User: The target is a cytochrome c domain-containing protein from Pseudomonadota: MRPLLALLAMIALPALAEDKNGAEVYESTCKECHGDGKLNAPRLGDSKRWGGLVREGLNELVPTALRGIRQMPAKGGNPALSDLEVARGVIFMANAGGGKFSEPTPADIARWRKKADASKKK

The starting antibody Fv, numbered sequentially along each chain, is: VH: EVQLVESGGGLVQPGGSLRLSCAASGFTLSNYFMHWVRQAPGKGLEWVASIYINPGYTSYADSVKGRFTISADTSKNTAYLQMNSLRAEDTAVYYCARLDFGGSRSGRKYRGLAYWGQGTLVTVSS VL: DIQMTQSPSSLSASVGDRVTITCRASQSISDYLAWYQQKPGKAPKLLIYSASSLQSGVPSRFSGSRSGTDFTLTISSLQPEDFATYYCQQSVGKYTFGQGTKVEIK

The two are predicted to dock like this:
Amino acid sequence: MRPLLALLAMIALPALAEDKNGAEVYESTCKECHGDGKLNAPRLGDSKRWGGLVREGLNELVPTALRGIRQMPAKGGNPALSDLEVARGVIFMANAGGGKFSEPTPADIARWRKKADASKKK
Amino acid sequence: EVQLVESGGGLVQPGGSLRLSCAASGFTLSNYFMHWVRQAPGKGLEWVASIYINPGYTSYADSVKGRFTISADTSKNTAYLQMNSLRAEDTAVYYCARLDFGGSRSGRKYRGLAYWGQGTLVTVSS
Amino acid sequence: DIQMTQSPSSLSASVGDRVTITCRASQSISDYLAWYQQKPGKAPKLLIYSASSLQSGVPSRFSGSRSGTDFTLTISSLQPEDFATYYCQQSVGKYTFGQGTKVEIK
Repeated sequence: MRPLLALLAMIALPALAEDKNGAEVYESTCKECHGDGKLNAPRLGDSKRWGGLVREGLNELVPTALRGIRQMPAKGGNPALSDLEVARGVIFMANAGGGKFSEPTPADIARWRKKADASKKK
Repeated sequence: EVQLVESGGGLVQPGGSLRLSCAASGFTLSNYFMHWVRQAPGKGLEWVASIYINPGYTSYADSVKGRFTISADTSKNTAYLQMNSLRAEDTAVYYCARLDFGGSRSGRKYRGLAYWGQGTLVTVSS
Repeated sequence: DIQMTQSPSSLSASVGDRVTITCRASQSISDYLAWYQQKPGKAPKLLIYSASSLQSGVPSRFSGSRSGTDFTLTISSLQPEDFATYYCQQSVGKYTFGQGTKVEIK
């Protein structure tokens, strides 16, 4: 009875590359606009602009980043990002602007994805 | 052990082309941002270009945009800088460097360019 | 583009002196600034990242600080091996380096 050896096929892939941290997401995706303020995007470290956004909270910021808003495309234009990675990028920029947000839980991510889907940008 | 080894420097005429290589070992290139930074003789450091292979973002300094192309070959774990329409002011030592970040969670700090190669000299002689 | 104005361009100091080098950003860059040391004929070496965080293996006499858009690298007691050129670098937008500060031992 060696069909159990097929379980070694789960040879379960050695640990896959982790989701990117917020700084990596910023560097690879968000910096295009949020670095120099292209398309009037709030720049990283501009506490005046981010202060208002921080007060709105992650329940507004993350779904907005997931679905896109105005000239900001969904996921900042990078469909390869996971929802967790998008959230980390948002948190990185918001915290640079004065926020004190923590790493999201899987429940947070699911809730934000559901909210984003309910309000899809056209 | 992380190592970066540049090659491909040399003497070239104005208007010519040259391709630099940055062979990486001790890490998988596709998981990192790679940079080219140059230094003209007796001058300061100037950032030239960056690449992140997945998802393939590139960025260039204004002084080289349209003339230089950064790329990578993941099968060879090597980054490249294709330099076209070379000018005398492009004469410099060219370094490749790896950008590091703190851990893998939100809110991480940049760790900067923690690893550098030895550099390769490009001379554009009129 | 974000410009980094570094000063002084050079200085001379004696072993044991406290040395300060400043870098000013043309606009807010939060803490996204690094300091590098470069000795003649060598590649740059990362000293400080995120304005004030000391890179592993760098002596504790080096420190960094920020006040608004002004950033300072301090060497609390200059040693003979600290003869080098120092550069700041921002990473918020396209990377830009300061012009460098050459530190010479008197």

Model: Every structure and binding outcome here is predicted rather than measured.

User: Take VH Met34→Ile, VH Phe101→Leu and VL Val92→Gly. Met34 has no steady contact, Phe101 rests on target Ala23, Glu24 and Glu27, and Val92 touches target Gly35 and Leu44 while its backbone hydrogen-bonds to Tyr26. Stronger binder or weaker?

Model: Much weaker, by prediction, with no reliable pose. Shrinking two contacting side chains may leave gaps.

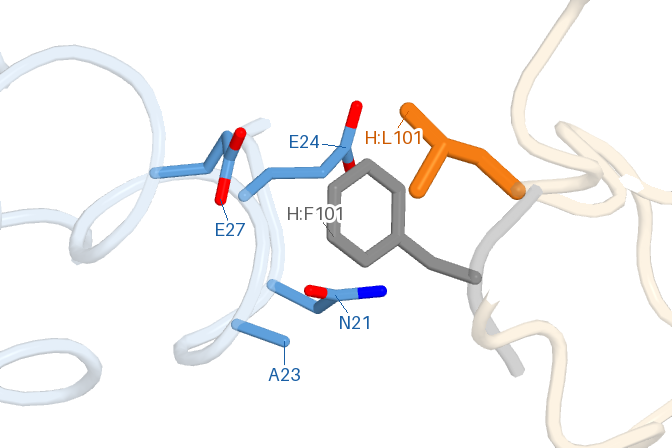
VH Phe101→Leu overlaid on the earlier pose near target Ala23, Glu24 and Glu27, with the old side chain gray, the new orange and the target blue. Throughout, dashed lines are the polar contacts of just the one model drawn; the text follows the consensus of the predictions, so the two can differ.

User: Is VL Ser28→Asp, Ser30→Trp and Ser91→Gln an upgrade? Ser28 hydrogen-bonds to target Arg43 and Gly45, Ser30 grazes Gly45 and Ala96, and Ser91's backbone bonds to Lys31.

Model: No, a large predicted downgrade, with uncertain docking. Larger residues may crowd this surface.

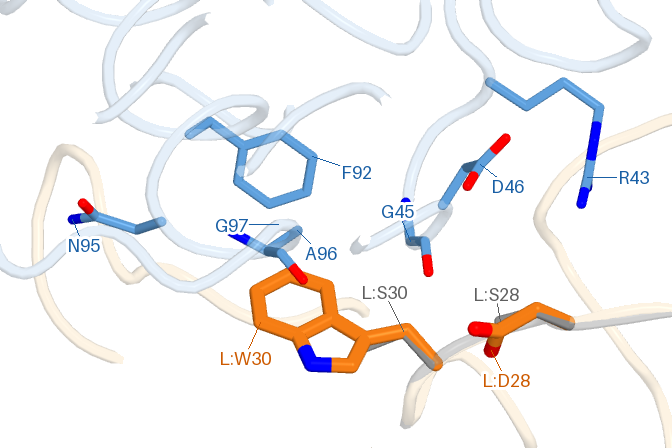
VL Ser28→Asp and Ser30→Trp overlaid near target Arg43, Gly45 and Ala96.

User: Characterise VL Ser30→Lys, Ser53→Asn and Val92→Leu. Ser53 has no steady contact, Ser30 grazes the target, and Val92 meets target Leu44.

Model: Very unfavourable in the model, and no clear pose emerges. Leucine branches farther out than valine and may fit poorly.

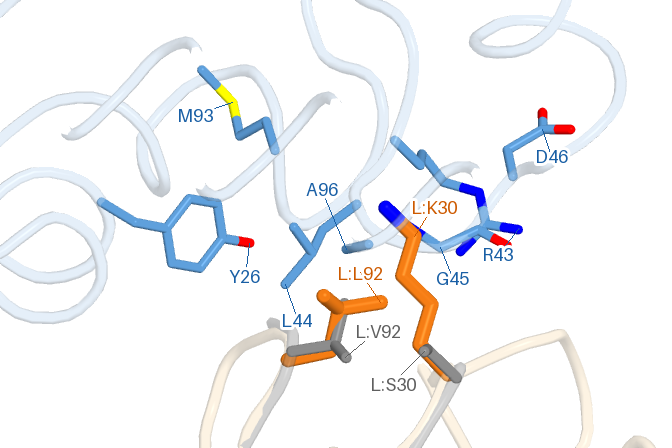
VL Val92→Leu and Ser30→Lys overlaid near target Tyr26, Leu44 and Ala96.

User: Rate VH Ile53→Ser, away from the contacts, with VH Phe101→Leu and VL Val92→Leu, both at the interface.

Model: It is predicted to hurt badly. The placement is too uncertain to reveal why.

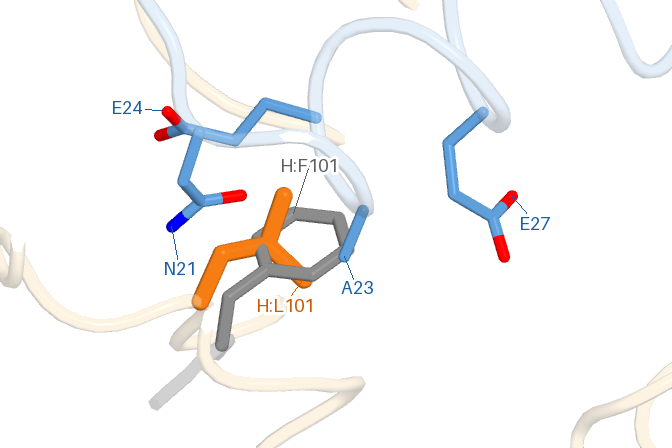
VH Phe101→Leu beside target Ala23, Glu24 and Glu27.

User: Do VH Phe101→Leu and VL Val92→Leu alone make a weaker binder?

Model: Yes, far weaker in prediction, again without a dependable pose. The pair suffices for the loss, though neither substitution is isolated.

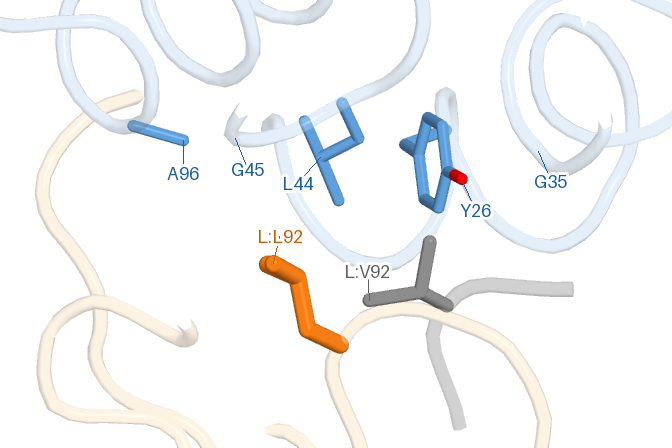
VL Val92→Leu beside target Tyr26, Gly35 and Leu44.

User: Consider VH Phe33→Arg, VH Ser104→Gly and VL Val92→Thr. Phe33 lies against target Glu27 and Ser28, Ser104 brushes Asn21, and Val92 meets Tyr26, Gly35 and Leu44. Stronger or weaker?

Model: Stronger, as modelled, so this becomes the working design. Arg33 forms a salt bridge and hydrogen bond with target Glu27, despite nearby Lys31, and Gly104 still brushes Asn21. Thr92 retains the Tyr26 and Leu44 contacts. Charge pairing plausibly helps, while threonine preserves valine's shape, but the three share the credit.

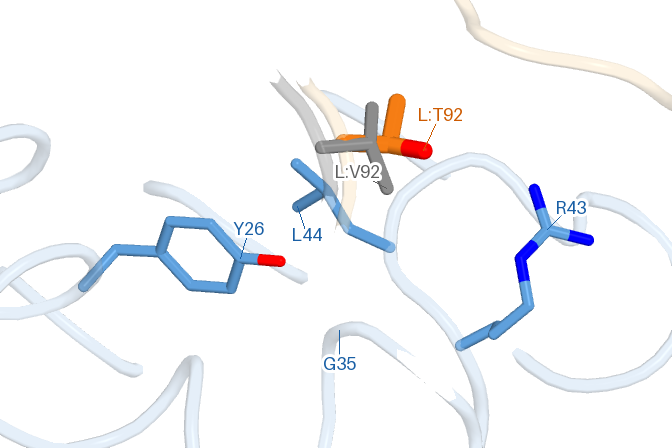
VL Val92→Thr beside target Tyr26, Gly35 and Leu44.

User: Is VL Ser30→Leu, Ser91→Glu and Lys94→Asn an upgrade? Ser30 skims target Gly45 and Ala96, Ser91 bonds to Lys31, and Lys94 skims Asp36.

Model: No, a steep computed downgrade. Leu30 gains packing, Glu91 keeps the backbone bond and Asn94 loses touch. VL Ser28 lets go of target Gly45, and VL Thr92 of Leu44, suggesting the loops are displaced.

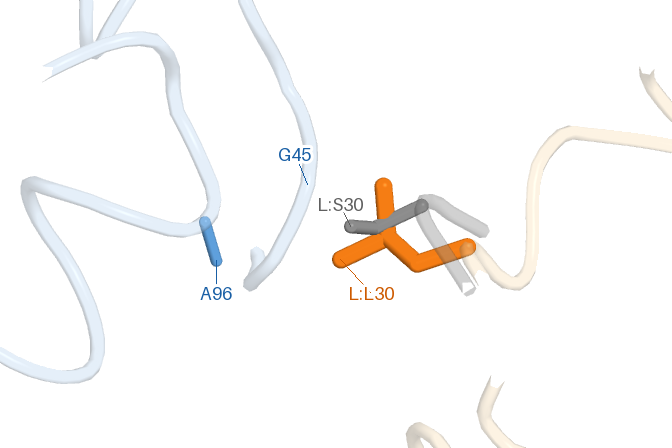
VL Ser30→Leu beside target Gly45 and Ala96.

User: Characterise VH Leu99→Met, VH Phe101→Tyr and VL Tyr32→Asp. Leu99 and Phe101 touch target Glu27, and Tyr32 covers Leu44 and Phe92.

Model: Strongly unfavourable in prediction, with no trustworthy pose. Aspartate's charge probably suits that hydrophobic patch poorly.

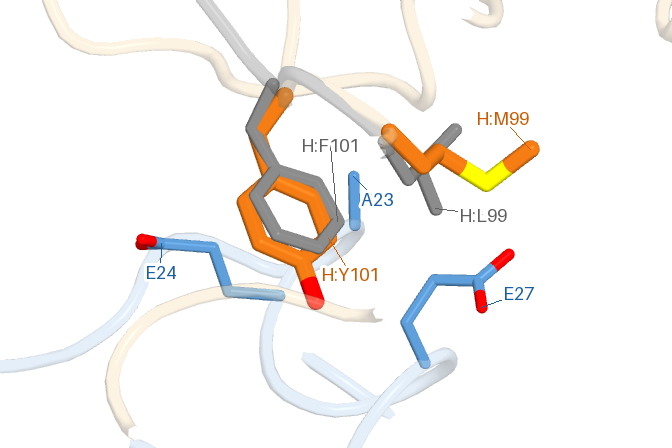
VH Phe101→Tyr and Leu99→Met overlaid near target Ala23, Glu24 and Glu27.

User: Rate VH Tyr52→Phe with VL Ser30→Tyr. Tyr52 sits on target Glu27 and Ser28, and Ser30 lightly touches Gly45 and Ala96.

Model: About neutral in the model, so the working design stays. Phe52 keeps both contacts, suggesting the hydroxyl is dispensable. Tyr30 leans on target Ala96, but VH Tyr110 loses Glu27, so gains and losses may cancel.

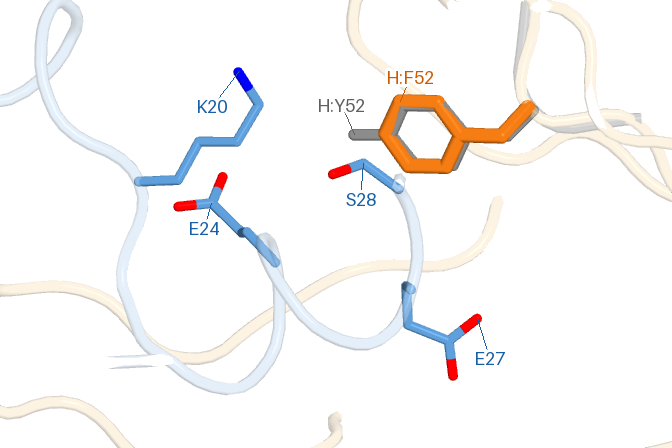
VH Tyr52→Phe beside target Glu27 and Ser28.

User: Do VH Gly104→Trp and VL Gly93→Glu weaken binding? Gly104 brushes target Asn21, and Gly93's backbone bonds to Lys31.

Model: Yes, predicted binding is far weaker and the pose unresolved. Replacing glycines may crowd the interface or strain the loops.

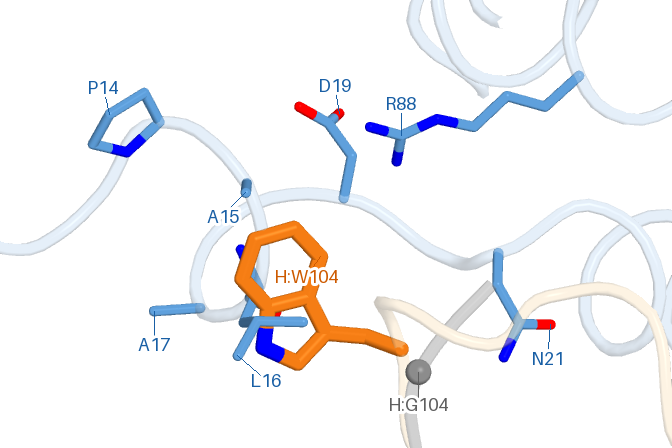
VH Gly104→Trp overlaid near target Asp19 and Asn21.

User: Take VH Pro55→Ile, VH Arg105→Leu and VL Tyr32→Met. Pro55 touches target Ser28, Arg105 meets Glu103 near like-charged Arg88, and Tyr32 covers Leu44 and Phe92. Stronger or weaker?

Model: Much weaker, as computed. Ile55 and Met32 retain those contacts, and Leu105 packs against target Arg88 and Glu103, adding a backbone bond to Gly22. VH Tyr52 loses target Glu27, but the contacts hardly explain so large a drop.

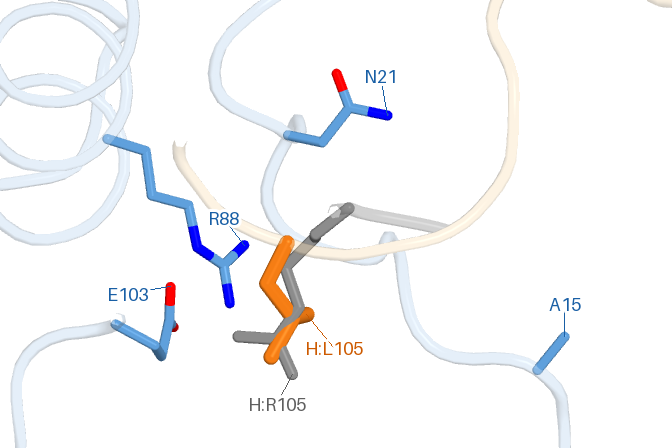
VH Arg105→Leu beside target Arg88 and Glu103.

User: Is VH Arg33→Asn, Tyr57→Ile and Gly104→Leu an upgrade? Arg33 pairs with target Glu27, Tyr57 spans Ser28, Thr29 and Glu32, and Gly104 brushes Asn21.

Model: No, a predicted downgrade. Asn33 hydrogen-bonds to Glu27 without a salt bridge, while Ile57 and Leu104 only graze the target. Losing both charge pairing and ring packing probably matters.

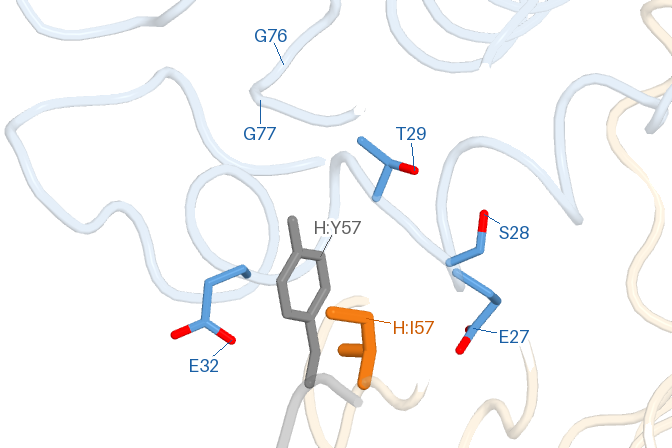
VH Tyr57→Ile beside target Ser28, Thr29 and Glu32.

User: Characterise VH Tyr57→Phe with VL Tyr32→Ile. Tyr57 contacts target Ser28, Thr29 and Glu32, and Tyr32 contacts Leu44 and Phe92.

Model: Favourable: modelled binding improves, and this mutant becomes the working design. Phe57 shifts onto target Lys31 and Glu32, and Ile32 holds Leu44 alone. Both are more hydrophobic and may seat better.

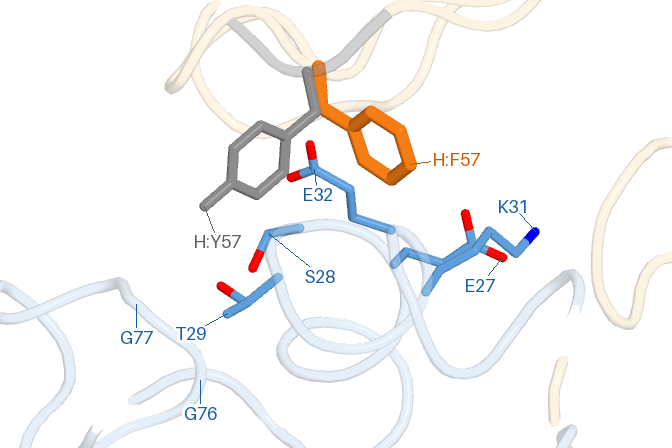
VH Tyr57→Phe beside target Lys31 and Glu32.

User: Rate VH Tyr52→Phe, Lys109→Arg and Tyr110→Arg. Tyr52 touches target Glu27 and Ser28, Lys109 skims Ala23, and Tyr110 hydrogen-bonds to Glu27.

Model: It hurts, by prediction. Phe52 and Arg109 keep their contacts. Arg110 salt-bridges target Glu27 and reaches Ala23 and Phe92, but sits near Lys31, which loses its bond to VL Ser91. Repulsion may outweigh the new pairing.

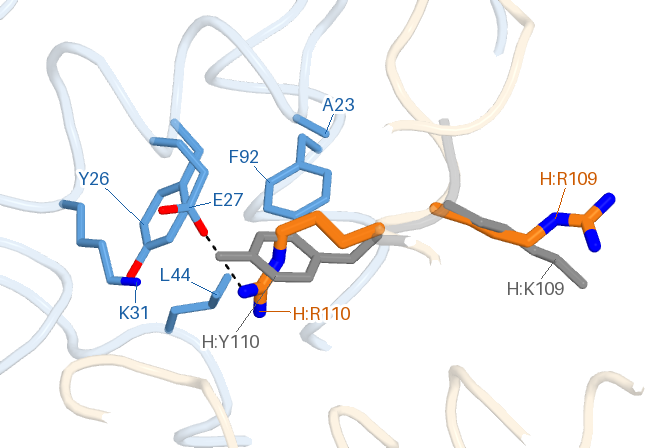
VH Tyr110→Arg and Lys109→Arg beside target Ala23, Glu27 and Lys31.

User: Do VH Arg33→Lys and Phe57→Tyr weaken binding? Arg33 pairs with target Glu27, and Phe57 lies on Lys31 and Glu32.

Model: Yes, a weaker binder is expected. Lys33 keeps the same interactions, but Tyr57 has no steady contact, making lost ring packing the likelier cause.

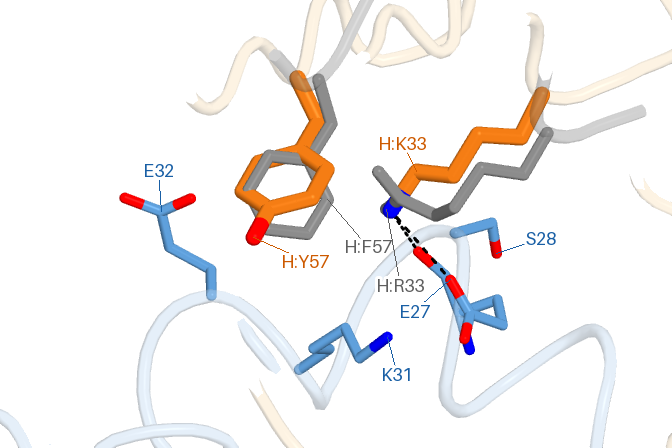
VH Phe57→Tyr and Arg33→Lys beside target Glu27, Lys31 and Glu32.

User: Consider VH Tyr110→Leu, VL Ser91→Gly and VL Tyr95→Leu. Tyr110 hydrogen-bonds to target Glu27, Ser91 to Lys31, and Tyr95 to both. Stronger or weaker?

Model: Stronger in prediction, so all three are kept. Those hydrogen bonds vanish: Gly91 only grazes the target and Leu95 has no steady contact. Leu110 nestles against target Ala23, Glu27 and Phe92, and uncharged packing may suit this spot better.

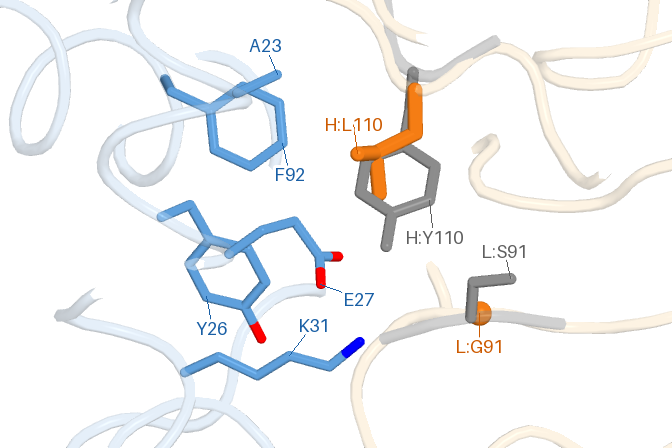
VH Tyr110→Leu and VL Ser91→Gly beside target Ala23, Glu27, Lys31 and Phe92.

User: Which design is best overall?

Model: That last mutant, predicted to bind far better than the start, with a confidently modelled interface: VH: EVQLVESGGGLVQPGGSLRLSCAASGFTLSNYRMHWVRQAPGKGLEWVASIYINPGFTSYADSVKGRFTISADTSKNTAYLQMNSLRAEDTAVYYCARLDFGGGRSGRKLRGLAYWGQGTLVTVSS VL: DIQMTQSPSSLSASVGDRVTITCRASQSISDILAWYQQKPGKAPKLLIYSASSLQSGVPSRFSGSRSGTDFTLTISSLQPEDFATYYCQQGTGKLTFGQGTKVEIK

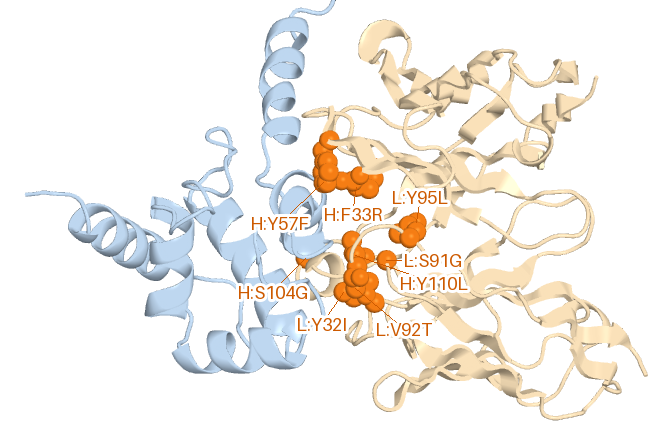
The final complex, target pale blue and binder pale orange, with changed side chains as orange spheres.

User: What does this target want from a binder?

Model: The predictions favour surrounding target Glu27 with one positive partner, VH Arg33, and packing from VH Tyr52, Leu99, Phe101 and Leu110. Phenylalanine at VH 57 suits target Lys31 and Glu32. Target Leu44 is served by compact, branched VL Ile32 and Thr92. Small VL Ser28 and Gly93 supply hydrogen bonds, to target Arg43 and Gly45 and to Lys31 respectively.

They disfavour replacing VH Phe101, enlarging VL 91 to 93 or VH 104, and placing charge at VL 32 or VH 110. Since substitutions always come in groups, each single-position preference remains an inference.